The target is the CheA signal transduction histidine kinase from Allochromatium, possibly a single domain of it.

Target sequence: MRHLNHDVLDTLRETLGESDFFEVTNTFAQQFERQLQALRQHAECRELPECAHILHSLKGSAGNIGAQTLAEITQTFEQQIRGGDISLESMIEVLSSTINTTIDELRDSGYLGAAP

Starting minibinder sequence: MTKEEFVRMGIKEIEKYLPKLDPEDRRRAEEALERAKEVIRKTEDLDMIERILIAVLILVLLALYKGKRGRREALRIAFGFQNELSDELERSRQ

Predicted structure:
């Protein structure tokens, strides 16, 4: 399964140059992890409006660097929260897995620069 | 919303911070912005334009807000503005 839009990422790399591109992609990877952590905390407290806000933001950030599977999944969960039909535990499990896979693919494809 | 209006929103936000940078950082940021403008001129893809503008904004804010606490503030500002831009695109399509 392809989690990344390589055309988007390659265009950003060409536009910004390698060093700036890696700074940007690593910033988004860190943001995904921070957003997941915040989402988990609000989900544990069943604070649905805060969850929806984070999902909306995560959809935008994922879309910005071409993390297309992550963007699609976050949109689905945002719609489910607005519709009141959601398992918050299942949502967290799916998003955690999707973010981990997205970051792994970014790294494996050379989009994060020097791997940790 | 037209391409020109959308681009102006993003550039205006970036230019808000350029004068606050140290001279060397400002010169580099202005060079990055000019490269971004050239790419933006050649495309009508509003999603790609947004991506380029937010990337440049992130770079400018990170150069301005150095240190761990400053970095956190820079990211809050950048991703807050990203939400505004994404919402404008979503509204334009509905």
């Amino acid at each position: 399964m392809r989690h990344l839009n390589h055309d988007v990422l390659d265009t950003l790399r060409e536009t910004l140059g390698e060093s700036d591109f890696f700074e940007v992609t690593n910033t988004f990877a860190q943001q995904f992890e921070r957003q997941l952590q915040a989402l988990r905390q609000h989900a544990e407290c069943r604070e649905l409006p805060e969850c929806a806000h984070i999902l909306h933001s995560l959809k935008g950030s994922a879309g910005n660097i071409g993390a297309q599977t992550l963007a699609e999944i976050t949109q689905t969960f945002e719609q489910q929260i607005r519709g009141g039909d959601i398992s918050l535990e299942s949502m967290i499990e799916v998003l955690s897995s999707t973010i981990n896979t997205t970051i792994d693919e970014l790294r494996d494809s050379g989009y994060l620069g020097a791997a940790p | 919303m037209t391409k020109e209006e959308f681009v102006r929103m993003g550039i205006k936000e970036i230019e808000k911070y350029l004068p606050k940078l140290d001279p060397e950082d400002r010169r580099r940021a202005e060079e990055a912005l000019e490269r971004a403008k050239e790419v933006i001129r050649k495309t009508e893809d509003l999603d790609m334009i947004e991506r380029i503008l937010i990337a440049v904004l992130i770079l400018v804010l990170l150069a301005l807000y150095k240190g761990k606490r400053g970095r956190r503030e820079a990211l809050r500002i950048a991703f807050g503005f990203q939400n505004e831009l994404s919402d404008e695109l979503e509204r334009s399509r509905q």

Every structure here is predicted, and every statement about binding is inferred from those models rather than measured.

## Mutant 1: R51K

Q: Binder Arg51, in helix 3, rests against target Val8 and Asn64 and hydrogen-bonds to the Gly63 backbone. What does R51K do?

A: Predicted affinity is about the same, so the starting sequence remains the working design. Lysine keeps the packing, but the Gly63 bond disappears, as does one between binder Gln82 and target Asn64. Neither bond seems essential here.

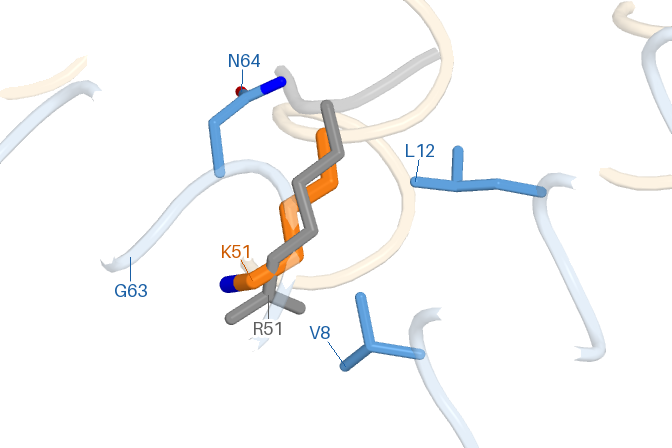
R51K is shown with the old side chain in gray, the new one in orange, and target Val8, Leu12, Gly63 and Asn64 in blue. The close-ups each come from a single predicted structure, whose polar contacts are dashed; the discussion ignores those that don't recur across predictions.

## Mutant 2: A36K/Q82P

Q: Binder Ala36, in helix 2, grazes target Thr15, while Gln82, in helix 4, hydrogen-bonds to target Asn64. How does A36K/Q82P fare?

A: Computed binding goes down sharply. Lys36 forms a salt bridge with target Glu14 and Pro82 lies against Asn64, but the binder shifts and its Arg35 loses a bond to the target's Leu16 backbone. Proline may distort helix 4, though either mutation could be responsible.

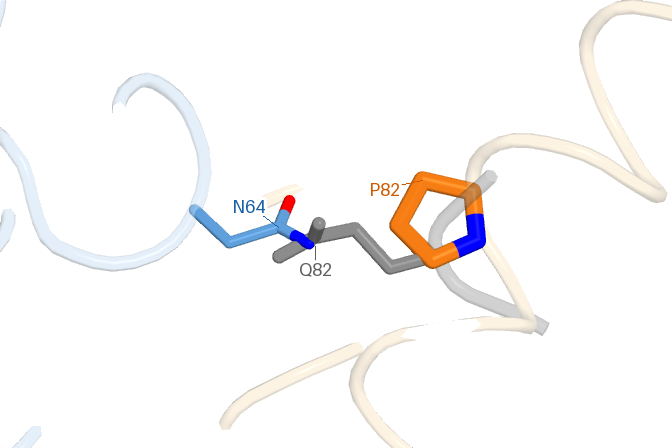
Q82P is shown beside target Asn64, with the old binder laid onto the new pose.

## Mutant 3: I52A/N83S

Q: Binder Ile52, in helix 3, lightly touches target Leu12 and Thr15, and Asn83, in helix 4, brushes target Ser57. What follows from I52A/N83S?

A: This mutant is expected to be a much weaker binder. Ala52 only grazes Thr15, Ser83 has no stable partner, and binder Val39, Met48 and Leu59 each lose a contact, although new ones form. One or both original side chains may brace their neighbors.

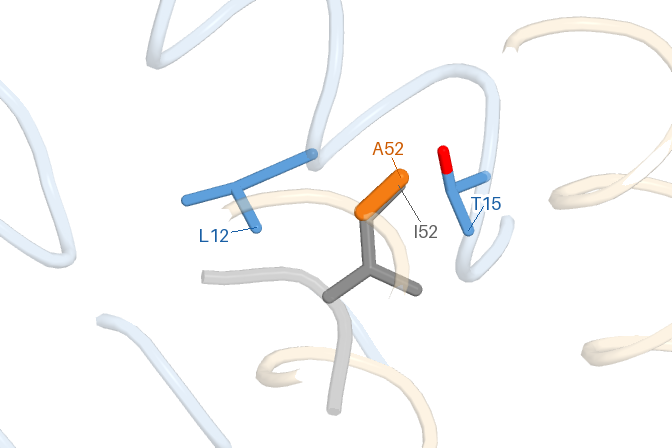
I52A is shown with target Leu12 and Thr15.

## Mutant 4: R51I

Q: R51I puts a branched hydrophobe where binder Arg51 meets target Val8, Gly63 and Asn64. Does predicted affinity change?

A: It stays roughly level, and the mutation is not kept. Ile51 gives up the Gly63 hydrogen bond but contacts target Val8, Leu12 and Asn64. Together with R51K, this suggests that packing matters more here than charge.

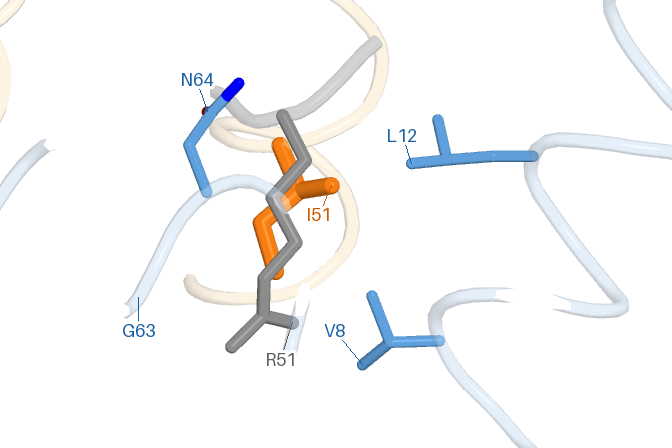
R51I is shown among target Val8, Leu12, Gly63 and Asn64.

## Mutant 5: R35E/I54R

Q: Binder Arg35, in helix 2, hydrogen-bonds to the target's Leu16 backbone, and Ile54, in helix 3, just reaches target Asn64. What does R35E/I54R do?

A: The pair is expected to hurt greatly. Arg54 settles against Asn64, while Glu35 loses the backbone bond and only skims target Thr15. Glutamate cannot donate a hydrogen bond to a carbonyl, which is a plausible cause, but the new charge at position 54 may also be costly.

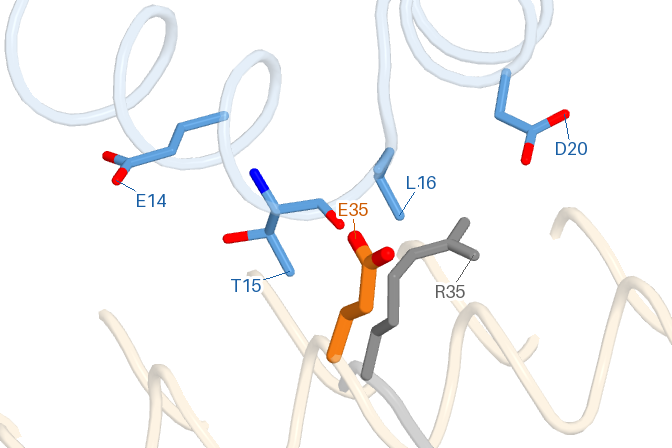
R35E is shown with target Glu14, Thr15, Leu16 and Asp20.

## Mutant 6: A55I/Q82I

Q: Binder Ala55, in helix 3, sits against target Leu16, and binder Gln82 bonds to target Asn64. What is the effect of A55I/Q82I?

A: Predicted affinity is lower. Ile55 reaches a hydrophobic patch of target Leu12, Leu16, Val24 and Phe28, but Ile82 makes no lasting contact. Losing the glutamine may outweigh the added packing, or isoleucine may be too bulky at position 55.

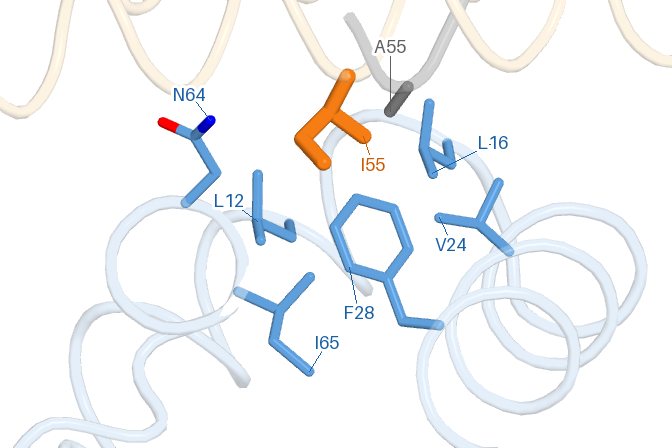
A55I is shown with target Leu12, Leu16, Val24, Phe28, Asn64 and Ile65.

## Mutant 7: A55V

Q: A55V alone enlarges the binder alanine that touches target Leu16. How does it compare with the working design?

A: It is expected to be a stronger binder and becomes the working design. Val55 contacts target Leu12, Leu16 and Val24, and binder Arg35 replaces Val39 against target Thr15. The two extra methyl groups probably help by covering more of the hydrophobic patch.

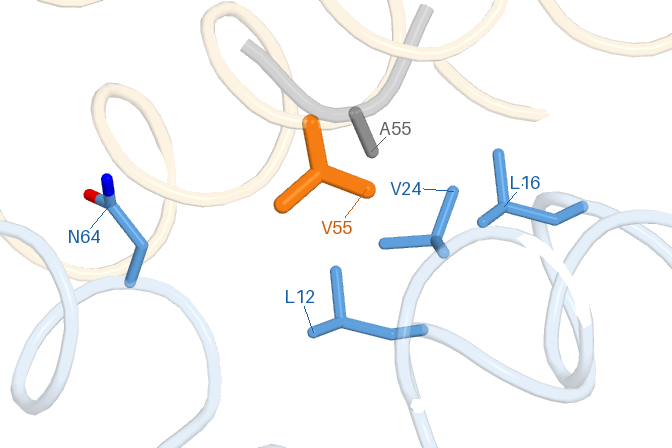
A55V is shown with target Leu12, Leu16, Val24 and Asn64.

## Mutant 8: Q82T

Q: With Val55 in place, Q82T puts a shorter polar residue where binder Gln82 hydrogen-bonds to target Asn64. What happens?

A: Computed binding goes down. Thr82 scarcely reaches Asn64, and binder Arg35 no longer leans on target Thr15. Since R51K lost the same hydrogen bond without a clear cost, glutamine's length and overall fit may matter beyond that one bond.

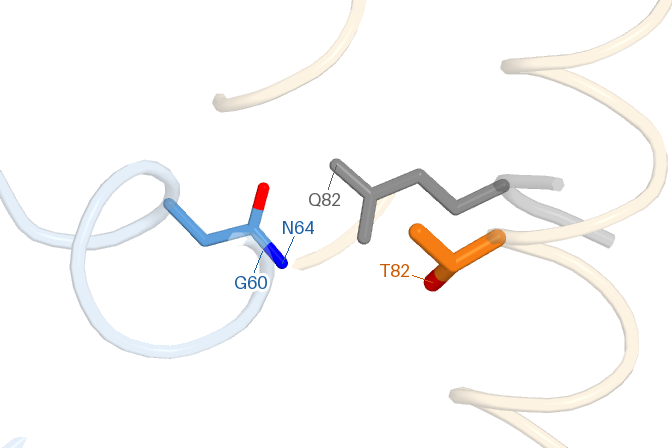
Q82T is shown near target Gly60 and Asn64.

## Mutant 9: R28V/L59Y

Q: Target Asp20 forms a salt bridge with binder Arg28, in helix 2, and touches binder Leu59, in helix 3. How does R28V/L59Y fare?

A: Predicted affinity is far lower. Tyr59 hydrogen-bonds to Asp20 and contacts target Val24, while Val28 hardly meets Asp20. The lost charge pair, crowding by the ring, or both could explain the drop.

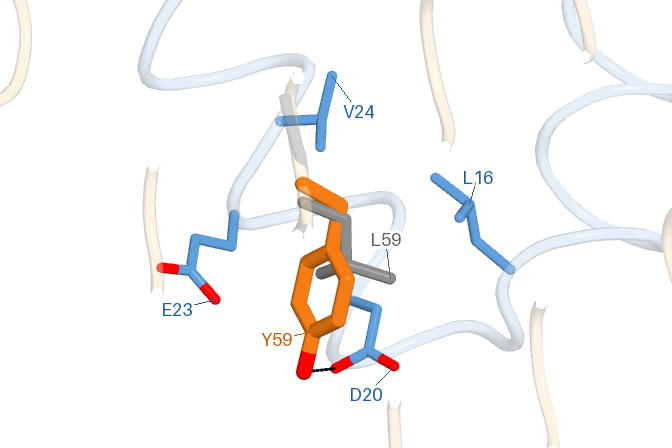
L59Y is shown with target Leu16, Asp20, Glu23 and Val24.

## Mutant 10: A36D

Q: Binder Ala36 makes only glancing contact with target Thr15. What does A36D do?

A: It is expected to hurt severely. The binder can no longer be placed reliably on the target, so its new contacts are unknown. Both charged replacements tried here occur in poor mutants, suggesting that the site suits a small, uncharged residue.

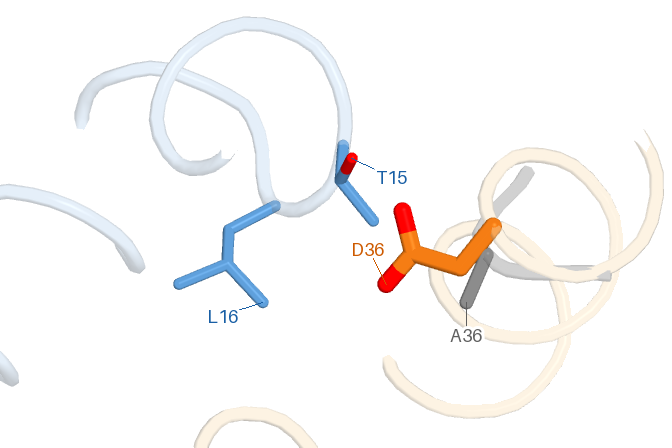
A36D is shown near target Thr15 and Leu16, with the mutant laid onto the earlier design's pose.

## Mutant 11: R51F/F79P

Q: Binder Arg51 meets target Val8, Gly63 and Asn64, while Phe79, in helix 4, lies against target Phe28 and Ser61. What comes of R51F/F79P?

A: Computed binding goes down steeply, and the model gives no trustworthy arrangement of the complex. Proline is the likelier culprit, since it removes an aromatic ring and tends to break helices, but phenylalanine at position 51 is not tested alone.

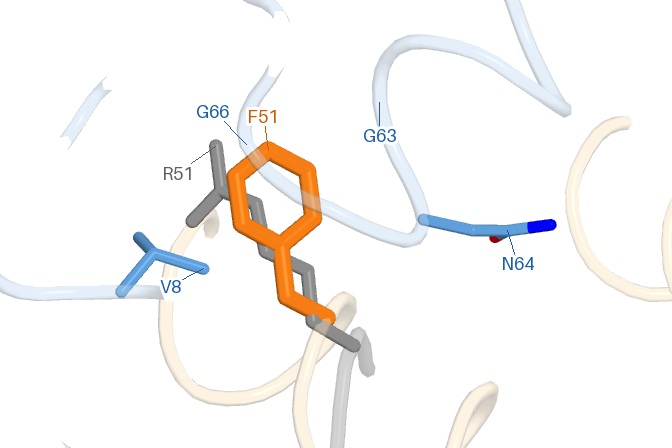
R51F is shown with target Val8, Gly63, Asn64 and Gly66.

## Mutant 12: K66R

Q: Binder Lys66 sits in a loop and has no consistent contact with the target. Does K66R matter?

A: Predicted affinity is essentially unchanged, and the working design keeps lysine. Arg66 only brushes target Glu23, so this swap of like charges probably lies too far out to count.

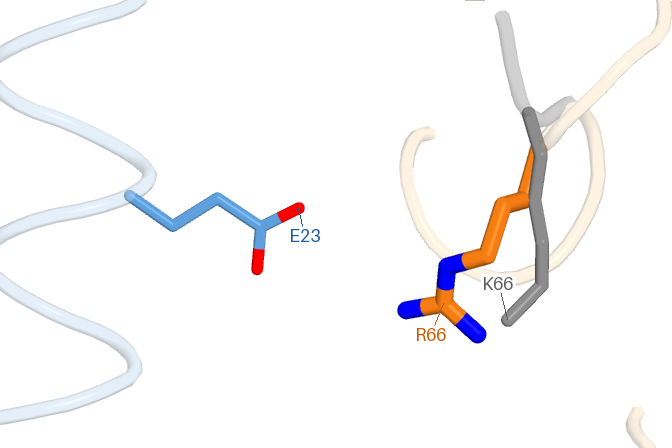
K66R is shown beside target Glu23.

## Mutant 13: A32V/V55A

Q: Binder Ala32, in helix 2, rests on target Leu16, and binder Val55 covers target Leu12, Leu16 and Val24. What does A32V/V55A do?

A: Computed binding goes up, and this becomes the working design. Val32 only grazes target Leu16 and Asp20, while Ala55 retains Leu16 and Val24. Binder Val39, Met48 and Leu59 gain contacts with target Thr15, Leu12 and Glu23, respectively, while the losses include binder Arg28's salt bridge.

Because V55A restores the original residue, the gain over the start belongs to A32V. Valine's own contacts do not explain it, though it may adjust how the helices sit.

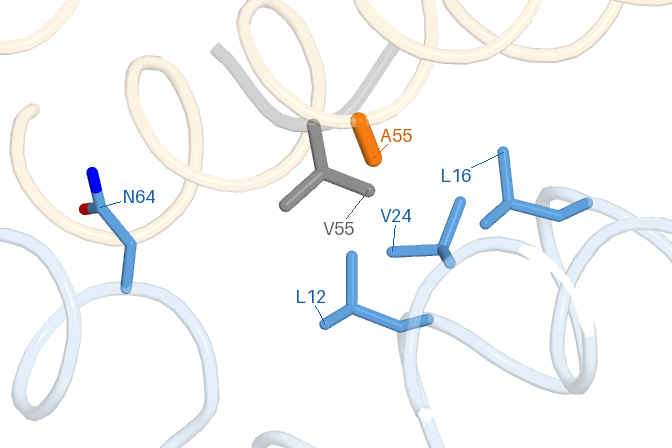
V55A is shown with target Leu12, Leu16, Val24 and Asn64.

## Mutant 14: I52L/F79Y

Q: Binder Ile52 skims target Leu12 and Thr15, and binder Phe79 now lies against target Thr27, Phe28 and Gln31. How does I52L/F79Y compare?

A: It is expected to be a weaker binder. Leu52 fits more closely against Leu12 and Thr15, and Tyr79 hydrogen-bonds to target Ser61 but leaves Thr27. Binder Gln82 loses its own bond to Ser61, and binder Arg71 loses one to target Gln30. The tyrosine may compete with Gln82, although I52L could also contribute.

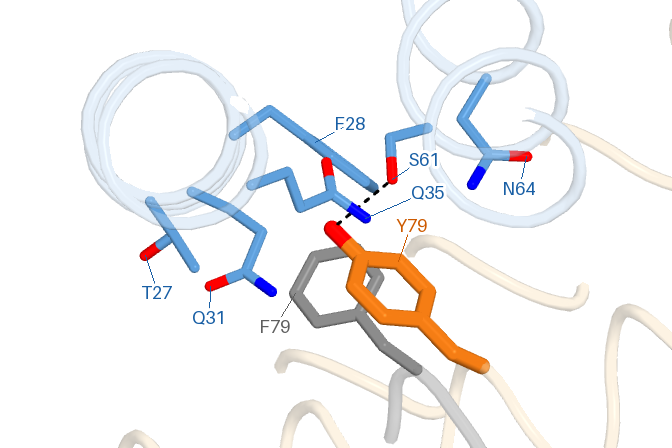
F79Y is shown with target Thr27, Phe28, Gln31, Gln35, Ser61 and Asn64.

## Mutant 15: Q82V/E90S

Q: In helix 4 of the working design, Gln82 hydrogen-bonds to target Ser61 and Asn64, and Glu90 lightly touches target His56 and Lys59. What follows from Q82V/E90S?

A: Predicted affinity is much lower. Neither new residue stays in contact with the target. Valine lacks glutamine's reach and amide, a likely cause given Q82T, though removing a negative charge near Lys59 may add to the loss.

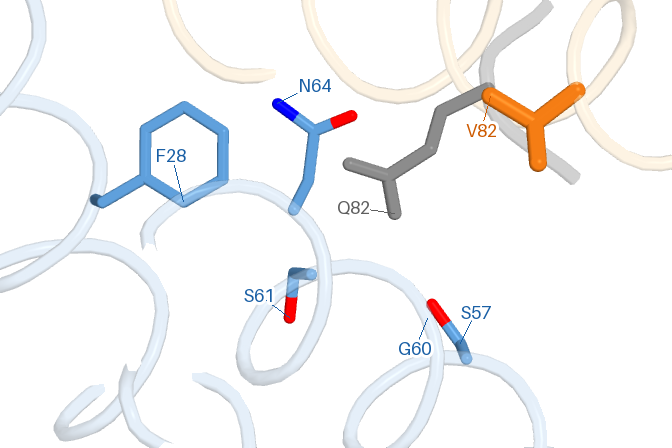
Q82V is shown with target Phe28, Ser57, Gly60, Ser61 and Asn64.

## Mutant 16: Q82Y/N83H

Q: Binder Gln82 bonds to target Ser61 and Asn64, and its neighbor Asn83 now bonds to target Ser57. What does Q82Y/N83H do?

A: The pair is expected to hurt. Tyr82 lies on target Gly60, and His83 makes faint contact with target His56 and Ser57. The original hydrogen bonds vanish, along with one from binder Asp87 to His56. The rings probably match this polar surface less well than the amides do.

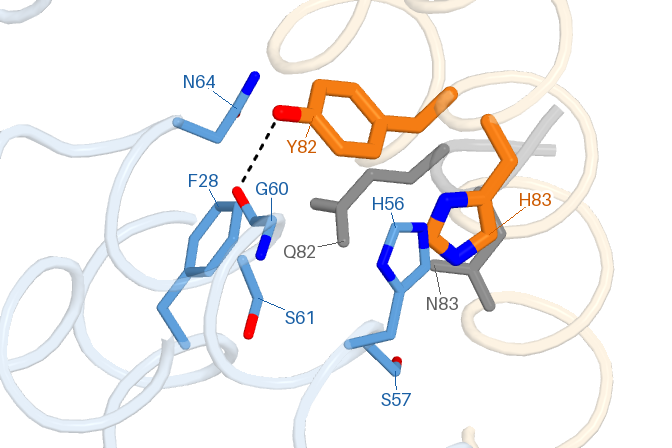
Q82Y/N83H is shown with target Phe28, His56, Ser57, Gly60, Ser61 and Asn64.

## Mutant 17: M48Q/F79R

Q: Binder Met48, in helix 3, contacts target Val8, Thr11 and Leu12, while binder Phe79 covers target Thr27, Phe28 and Gln31. How does M48Q/F79R fare?

A: Computed binding goes down. Gln48 keeps only Thr11, and Arg79 trades the ring's contacts for a hydrogen bond to target Ser57. Lost hydrophobic packing is the likely cost, at either position or both.

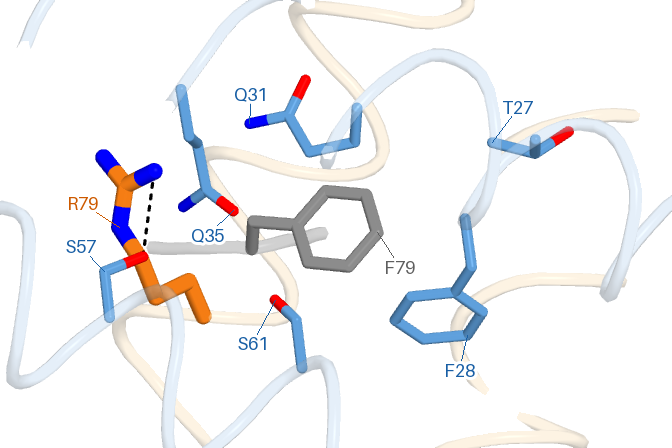
F79R is shown with target Thr27, Phe28, Gln31, Gln35, Ser57 and Ser61.

## What the predictions favor

The best design is mutant 13, which differs from the start only by A32V yet has much higher predicted affinity.

Final sequence: MTKEEFVRMGIKEIEKYLPKLDPEDRRRAEEVLERAKEVIRKTEDLDMIERILIAVLILVLLALYKGKRGRREALRIAFGFQNELSDELERSRQ

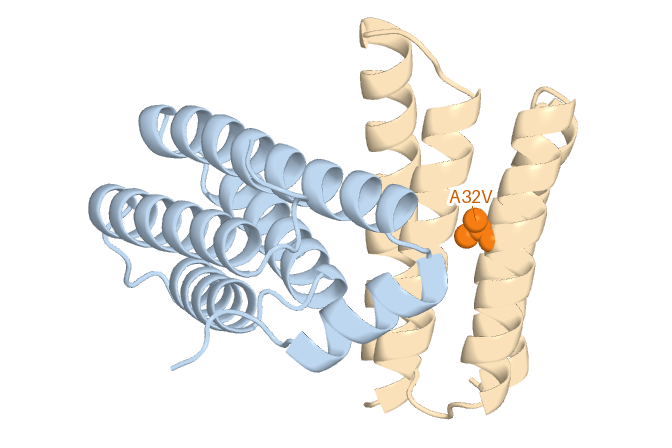
The final complex is shown with the target in pale blue, the binder in pale orange and the A32V side chain as orange spheres.

The predictions favor nonpolar side chains over the target surface formed by Val8, Leu12, Leu16, Val24 and Phe28, supplied by binder Met48, Ala55, Ile58, Leu59 and Phe79. Valine is expected to help at either binder position 32 or 55, more so at 32, and the combination is untested. Position 51 accepts arginine, lysine or isoleucine, and loop position 66 accepts lysine or arginine.

Around that patch, the models favor hydrogen-bonding side chains of suitable reach. Binder Arg35 meets the target backbone at Thr15 and Leu16. Along binder helix 4, Arg71 bonds to target Thr27 and Gln30, Gln82 to Ser61 and Asn64, Asn83 to Ser57, and Asp87 to His56.

The clearest things to avoid in the binder are aspartate at position 36 and replacing Gln82, since every mutant lacking that glutamine has lower predicted affinity. Paired mutations also argue, less directly, against proline in helix 4, reversing the charge of Arg35, shrinking Ile52 and Asn83, and making Met48 and Phe79 polar.